# Recognizing the helix and sheet of an E2 enzyme

The target, an amniote E2 ubiquitin-conjugating enzyme, poses a problem of mixed chemistry. Across its first helix, a β-sheet and its last helix, hydrophobic side chains lie among charges and exposed backbone. A binder must bury the former without stranding the latter.

Target sequence: MSTPARRRLMRDFKRLQEDPPVGVSGAPSENNIMQWNAVIFGPEGTPFEDGTFKLIIEFSEEYPNKPPTVRFLSKMFHPNVYADGSICLDILQNRWSPTYDVSSILTSIQSLLDEPNPNSPANSQAAQLYQENKREYEKRVSAIVEQSWNDS

The starting design is a 90-residue minibinder that presents two helices to this surface.

Starting sequence: MSIVELLMRRVRRQNAPLLDQLEKALDDDDDDDDDDFDEFLREIFKQFMKDFMLLLKRIRRVFRKRRRRRRRRRDDDDDDDDDDDDEKRR

Predicted starting complex, target first:
Amino acid sequence: MSTPARRRLMRDFKRLQEDPPVGVSGAPSENNIMQWNAVIFGPEGTPFEDGTFKLIIEFSEEYPNKPPTVRFLSKMFHPNVYADGSICLDILQNRWSPTYDVSSILTSIQSLLDEPNPNSPANSQAAQLYQENKREYEKRVSAIVEQSWNDS
Amino acid sequence: MSIVELLMRRVRRQNAPLLDQLEKALDDDDDDDDDDFDEFLREIFKQFMKDFMLLLKRIRRVFRKRRRRRRRRRDDDDDDDDDDDDEKRR
């Protein structure tokens, strides 16, 4: 049988399938329902367009009272994403709410792709290019979009 | 509607019976400690992931082909010295 966290995750999965946000998908790993694989498609009309970025989400038994950890597995170039793929996003940290679910987490990360937060720099090179050289920023983003088509 | 959304809708339709099975299992409180229930969940998520990975492979193939075609057109335009005419055919 499942714990309360596991039951909540099954409801999150059901909601994600029945009312899917545009351009995001996710499901539990077959070997561990507390670990999910997810994909975020880069929003149309942004430098991330056509990207297929894979993420891993790890839940604890305190979910939804504590946030999961979320990390990009795909190579990423973004002001708020660390080199190891972890994400500087307030709803995953001090602004977490138990009312958020997997769908809202994924859509918030997708929105972050086109709305970098200057107050939470995690990649100083990306943050600098975003502010000072948009042409080079977009070139670097275009490269990781192509790389996302070839990751496993 | 994008190609991504069209293909995702198709996969969701194919998997609707599995989602119905999951919903019924979640509404039944009697199966809490059953190894058969754990195996049931494993099989459901295995099938969802398999179908999604096939879909992702198709989507990625489409995107790679589009990027190659755009580069090829750009390279042809750059190589033509007297060919102002090519831009009209898009």
């Amino acid at each position: 049988m499942s714990t309360p966290a596991r039951r909540r995750l099954m409801r999150d999965f059901k909601r994600l399938q029945e009312d899917p946000p545009v351009g995001v998908s996710g499901a539990p790993s077959e070997n561990n329902i507390m670990q999910w694989n997810a994909v975020i498609f880069g929003p149309e009309g942004t430098p991330f367009e056509d990207g297929t970025f894979k993420l891993i989400i790890e839940f604890s038994e305190e979910y939804p009272n504590k946030p999961p950890t979320v990390r990009f597995l795909s190579k990423m170039f973004h002001p708020n994403v660390y080199a190891d793929g972890s994400i500087c996003l307030d709803i995953l940290q001090n602004r977490w709410s138990p009312t958020y679910d997997v769908s809202s987490i994924l859509t918030s990360i997708q929105s972050l792709l086109d709305e970098p937060n200057p107050n939470s720099p995690a990649n100083s090179q990306a943050a600098q290019l975003y502010q000072e050289n948009k042409r080079e920023y977009e070139k670097r983003v275009s490269a990781i979009v192509e790389q996302s088509w070839n990751d496993s | 509607m994008s190609i991504v959304e069209l293909l995702m809708r198709r996969v969701r339709r194919q998997n609707a019976p599995l989602l119905d099975q999951l919903e019924k299992a979640l509404d039944d409180d009697d199966d809490d400690d059953d190894d058969d229930f754990d195996e049931f969940l494993r099989e459901i998520f295995k099938q969802f992931m398999k179908d999604f990975m096939l879909l992702l492979k198709r989507i990625r193939r489409v995107f790679r082909k589009r990027r190659r075609r755009r580069r090829r057109r750009r390279d042809d335009d750059d190589d033509d010295d007297d060919d102002d005419d090519d831009e009209k055919r898009r």

All structures and changes in binding here are computed predictions, with none measured at the bench. Each variant makes two swaps in the parent, the best design so far, and replaces it only by doing better.

## Variant 1

Binder Glu23, which pairs with target Lys14 near target Glu18, goes to Pro. Binder Phe48, resting on target Phe13, goes to Met. Upon these swaps, the complex is predicted to form as readily.

Pro23 makes no lasting contact, while Met48 still covers Phe13. A long, flexible hydrophobe can apparently substitute for the ring.

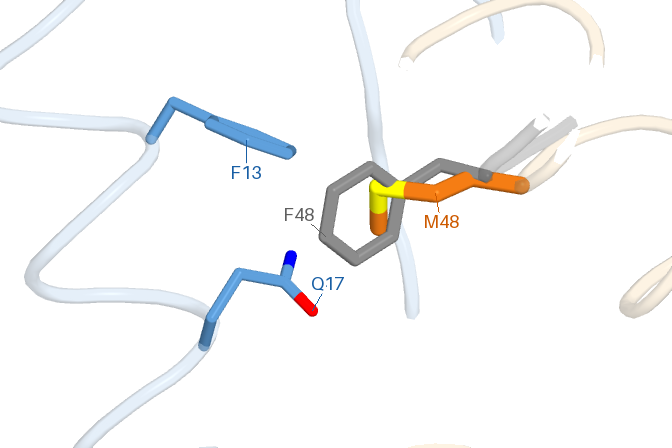
Phe48 to Met beside target Phe13 and Gln17, with the old side chain gray, the new one orange and target residues blue. Throughout, dashed lines are the polar contacts of just the one model drawn; the description keeps to bonds found in a majority of the models.

## Variant 2

The swaps are Leu26 to Val and Leu56 to Ala. Leu26 touches target Met10; Leu56 lies across target Val39, Phe41 and Thr52. Modelled against the target, this variant shows a large loss in affinity.

Neither shorter side chain holds its contacts, probably leaving hydrophobic surface uncovered at both sites.

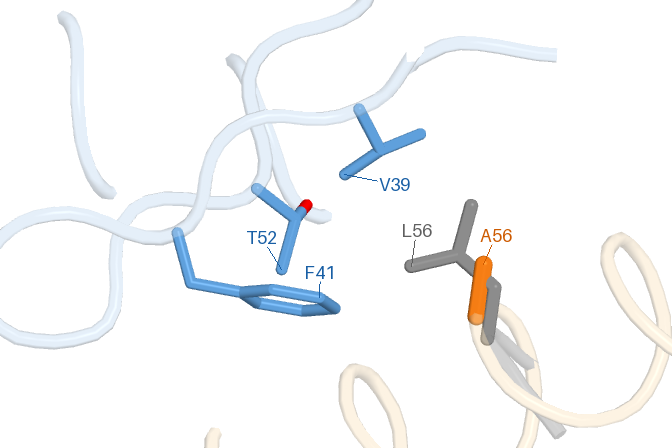
Leu56 to Ala, with target Val39, Phe41 and Thr52.

## Variant 3

Binder Asp34, a loop residue grazing target Met1, goes to Gln, and Phe48, on target Phe13, goes to Ser. It seems that this variant binds less strongly than the parent in the model.

Gln34 settles against Met1, but Ser48 only brushes target Phe13 and Ala27. A small hydroxyl side chain is likely poor cover for an aromatic ring.

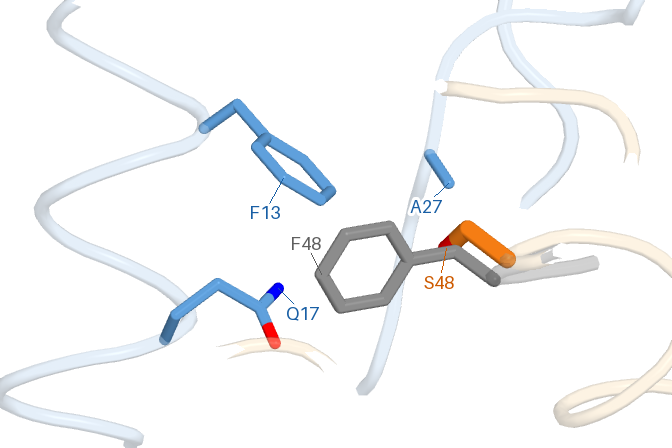
Phe48 to Ser, with target Phe13, Gln17 and Ala27.

## Variant 4

Next come Ile59 to Val and Arg71 to Gln. Ile59 meets target Phe41, and Arg71 forms a salt bridge with target Glu146. The complex is expected to form as readily as before.

Val59 just reaches target Phe41 and Thr52, and Gln71 lets go. Both original contacts appear peripheral.

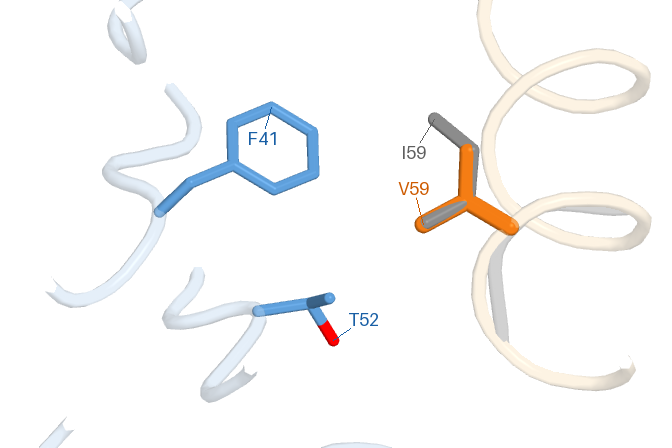
Ile59 to Val, with target Phe41 and Thr52.

## Variant 5

Binder Glu5, against target Val22, goes to Met, and Leu56, over target Val39, Phe41 and Thr52, goes to Tyr. The computed result is a large loss in affinity.

Met5 scarcely reaches Val22. Tyr56 trades Phe41 for target Lys54, while binder Arg60 loses hydrogen bonds to target Thr52 and Ser148 and gains one to Trp149. The bulky ring may disturb its neighbour.

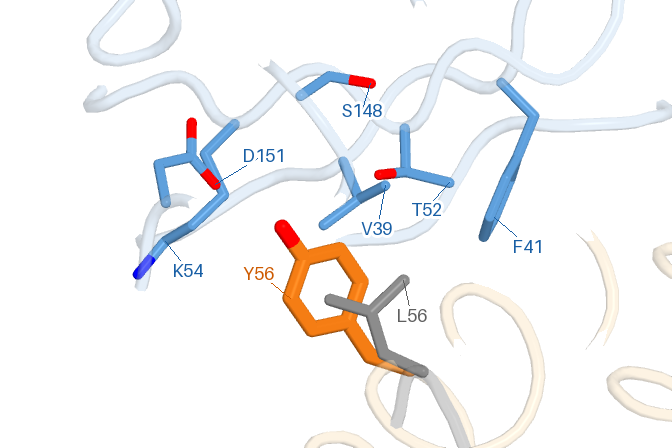
Leu56 to Tyr, with target Val39, Phe41, Thr52 and Lys54.

## Variant 6

The swaps are Arg12 to Gln and Phe52 to Gln. Arg12 leans on target Pro20, and Phe52 on target Ser25 and Val39. This variant is predicted to bind more strongly and becomes the parent.

Gln12 keeps Pro20 and hydrogen-bonds to the backbone of target Gln17 and Glu18. Gln52 bonds to the backbone of target Gly26 and Asn37. Amides both donate and accept hydrogen bonds, which plausibly suits exposed backbone, though either swap could supply the gain.

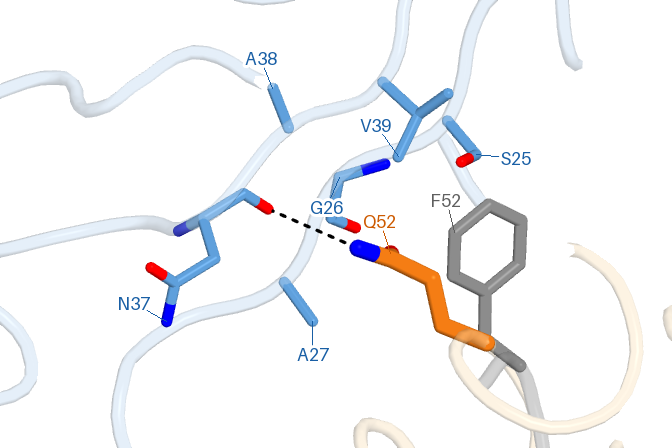
Phe52 to Gln, with target Ser25, Gly26, Asn37 and Val39.

## Variant 7

Binder Glu23, between the opposite charges of target Lys14 and Glu18, goes to Val. Binder Met49, touching target Ala27 and Asn37, goes to Asn. Upon these swaps, the modelled complex forms more readily, and both carry forward.

Val23 rests on Lys14, giving up the salt bridge but escaping repulsion from Glu18. Asn49 hydrogen-bonds to target Asn37 and the Pro28 backbone, and Gln52 adds a bond to target Ser25. Charge relief, the new bonds or both may be responsible.

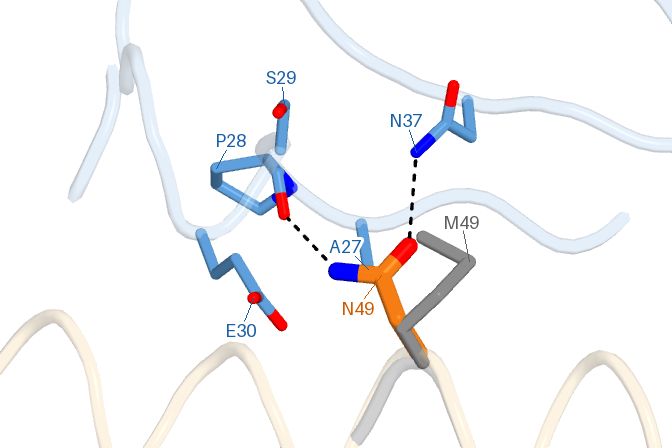
Met49 to Asn, with target Ala27, Pro28 and Asn37.

## Variant 8

Binder Asn49, bonded to target Pro28 and Asn37, goes to Glu. So does Leu56, which now touches target Val39, Phe41, Thr52 and Lys54. The prediction is a loss in affinity.

Glu49 keeps Asn37 and bonds to the backbone of target Glu30, bringing like charges together. Glu56 forms a salt bridge with Lys54 but leaves Phe41 and Thr52. That ion pair probably cannot repay the repulsion and lost burial.

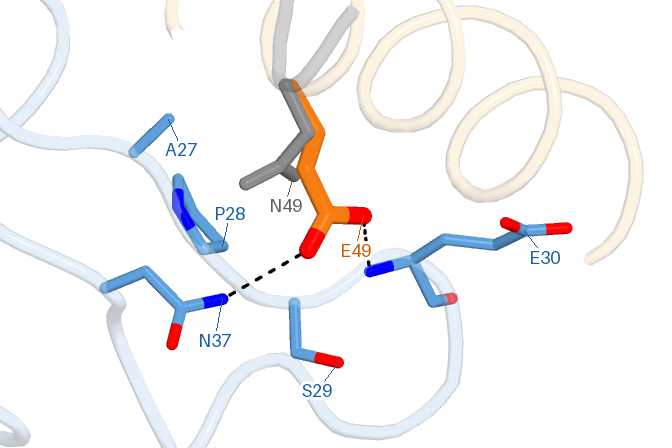
Asn49 to Glu, with target Pro28, Glu30 and Asn37.

## Variant 9

The swaps are Asp33 to Gln and Lys46 to Arg, whose original side chains touch target Ser2 and Glu30 respectively. It seems that the modelled variant binds about as strongly as the parent.

Gln33 shifts to target Met1, and Arg46 adds a salt bridge with Glu30. Water may compete too well for this pair to pay.

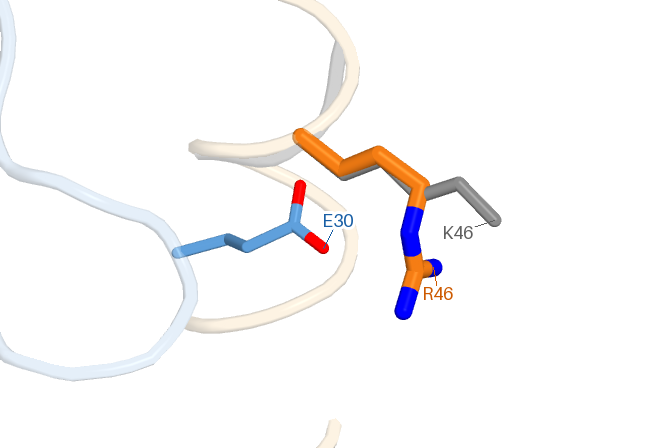
Lys46 to Arg, with target Glu30.

## Variant 10

Binder Arg42, against target Glu30, goes to Asn, and Phe48, against target Phe13 and Gln17, goes to Val. The complex is predicted to form less readily.

Asn42 hydrogen-bonds to target Asn31 instead. Val48 retains only Phe13, and Gln52 loses its bond to target Asn37. Given the Met and Ser variants, position 48 seems to need reach as well as hydrophobicity.

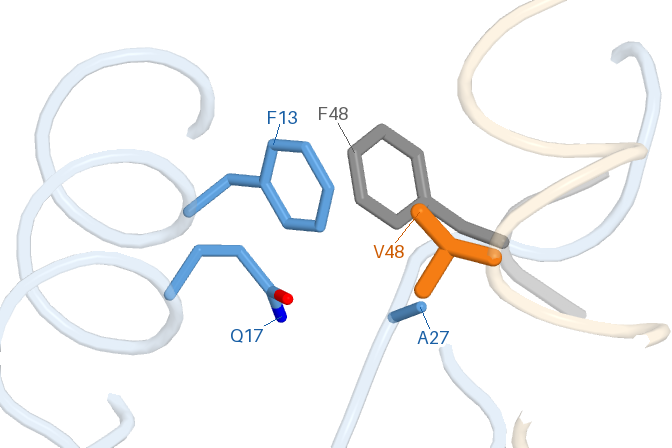
Phe48 to Val, with target Phe13, Gln17 and Ala27.

## Variant 11

Binder Gln52, bonded to target Ser25, Gly26 and Asn37, goes to Tyr. Arg71, paired with target Glu146, goes to His. Against the target, there is no clear change in computed affinity.

Tyr52 lies on target Ser25 and Ala27 and hydrogen-bonds to Gln17, perhaps offsetting the lost bonds. His71 disengages, again suggesting a dispensable salt bridge.

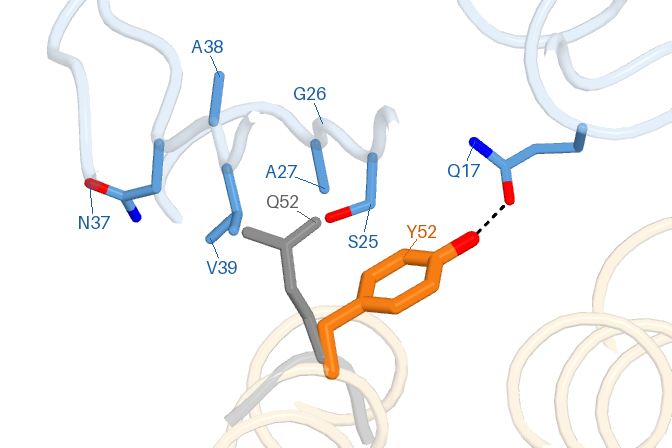
Gln52 to Tyr, with target Gln17, Ser25 and Ala27.

## Variant 12

The swaps are Met8 to Ile and Phe45 to Gln. Met8 touches target Gly23; Phe45 nestles among target Met10, Phe13, Pro28, Glu30 and Ile33. This variant is expected to bind far less strongly than the parent.

No reliable bound arrangement emerges, so new contacts cannot be described. A polar amide in Phe45's largely hydrophobic hollow is the likelier cause, although Ile8 may contribute.

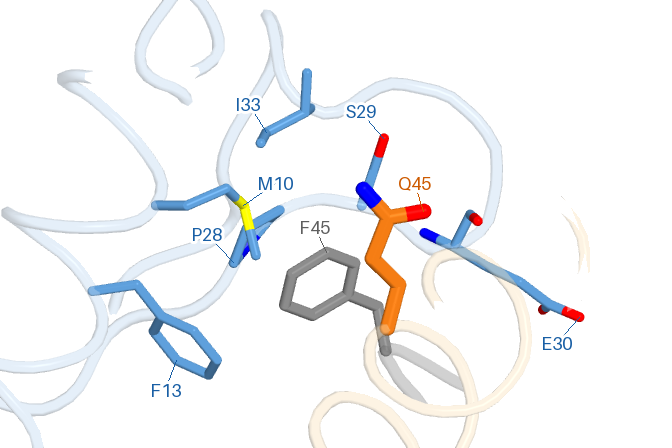
Phe45 to Gln, with target Met10, Phe13, Pro28 and Ile33.

## Variant 13

Binder Gln52, bonded to target Ser25, Gly26 and Asn37, goes to Met. Arg60, which bonds to target Thr52 and Ser148 and pairs with Asp151, goes to Asn. Upon these swaps, the predicted complex forms as readily.

Met52 covers the same strands without hydrogen bonds, so an amide seems optional there. Asn60 loses the salt bridge but bonds to target Thr52 and the Trp149 backbone, which may suffice.

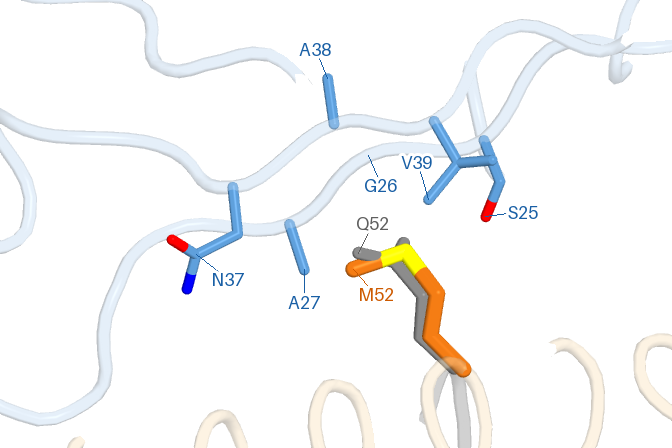
Gln52 to Met, with target Ser25, Gly26, Asn37 and Val39.

## Variant 14

Binder Phe45, in the hollow by target Met10 and Phe13, and Phe63, on target Asp50, Thr52 and Trp149, each go to Leu. The modelled outcome is a loss in affinity.

Leu45 no longer reaches target Met10 or Ile33, and Leu63 leaves Thr52. Hydrophobicity alone appears insufficient at one or both sites.

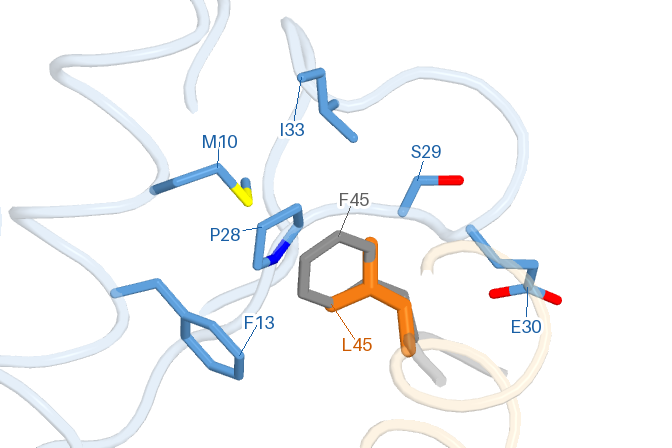
Phe45 to Leu, with target Met10, Phe13, Pro28 and Ile33.

## Variant 15

The swaps are Phe37 to Leu and Arg64 to Leu. Phe37 touches target Met1; Arg64 lies along target Trp149 and bonds to its backbone. Predicted binding is about as strong as the parent's.

Leu37 drops its contact, while Leu64 still covers Trp149. Nonpolar contact apparently serves without the hydrogen bond.

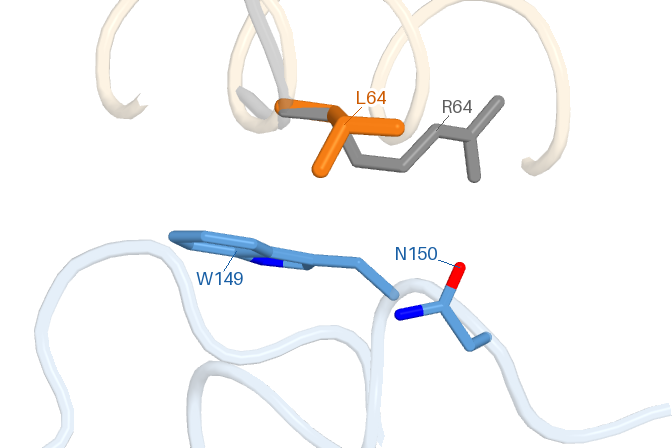
Arg64 to Leu, with target Trp149 and Asn150.

## What the target asks of a binder

The best design is variant 7, which has a confidently predicted interface and carries Arg12 to Gln, Glu23 to Val, Met49 to Asn and Phe52 to Gln.

Final sequence: MSIVELLMRRVQRQNAPLLDQLVKALDDDDDDDDDDFDEFLREIFKQFNKDQMLLLKRIRRVFRKRRRRRRRRRDDDDDDDDDDDDEKRR

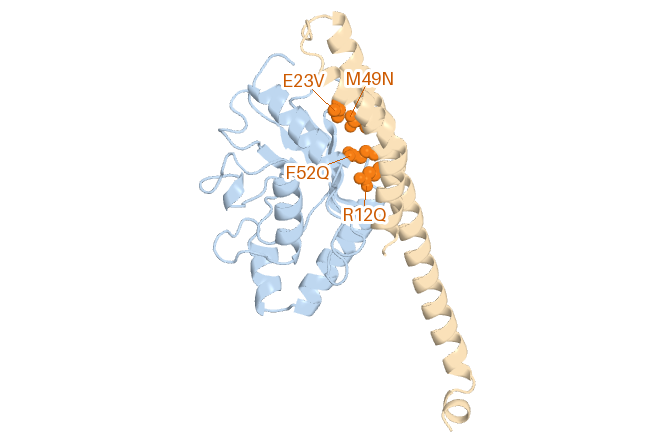
The final complex, with the target pale blue, the binder pale orange and side chains changed from the start as orange spheres.

Because swaps come in pairs, individual roles remain inferences. The predictions favor a hydrophobic core on the binder's second helix: Phe45 in the hollow by target Met10 and Ile33, Phe or Met at 48 over target Phe13, and Leu56 across target Val39 and Phe41. Binder Leu26 and Phe63 are also best retained.

Around that core, they favor amides at binder positions 12 and 49, facing exposed backbone, and an uncharged Val23 by target Lys14 and Glu18. Position 52 accepts Gln, Tyr or Met, and the outer salt bridges tested seem to add little. The predictions weigh against shrinking the core side chains or making them polar, crowding position 56, and placing an acid beside target Glu30.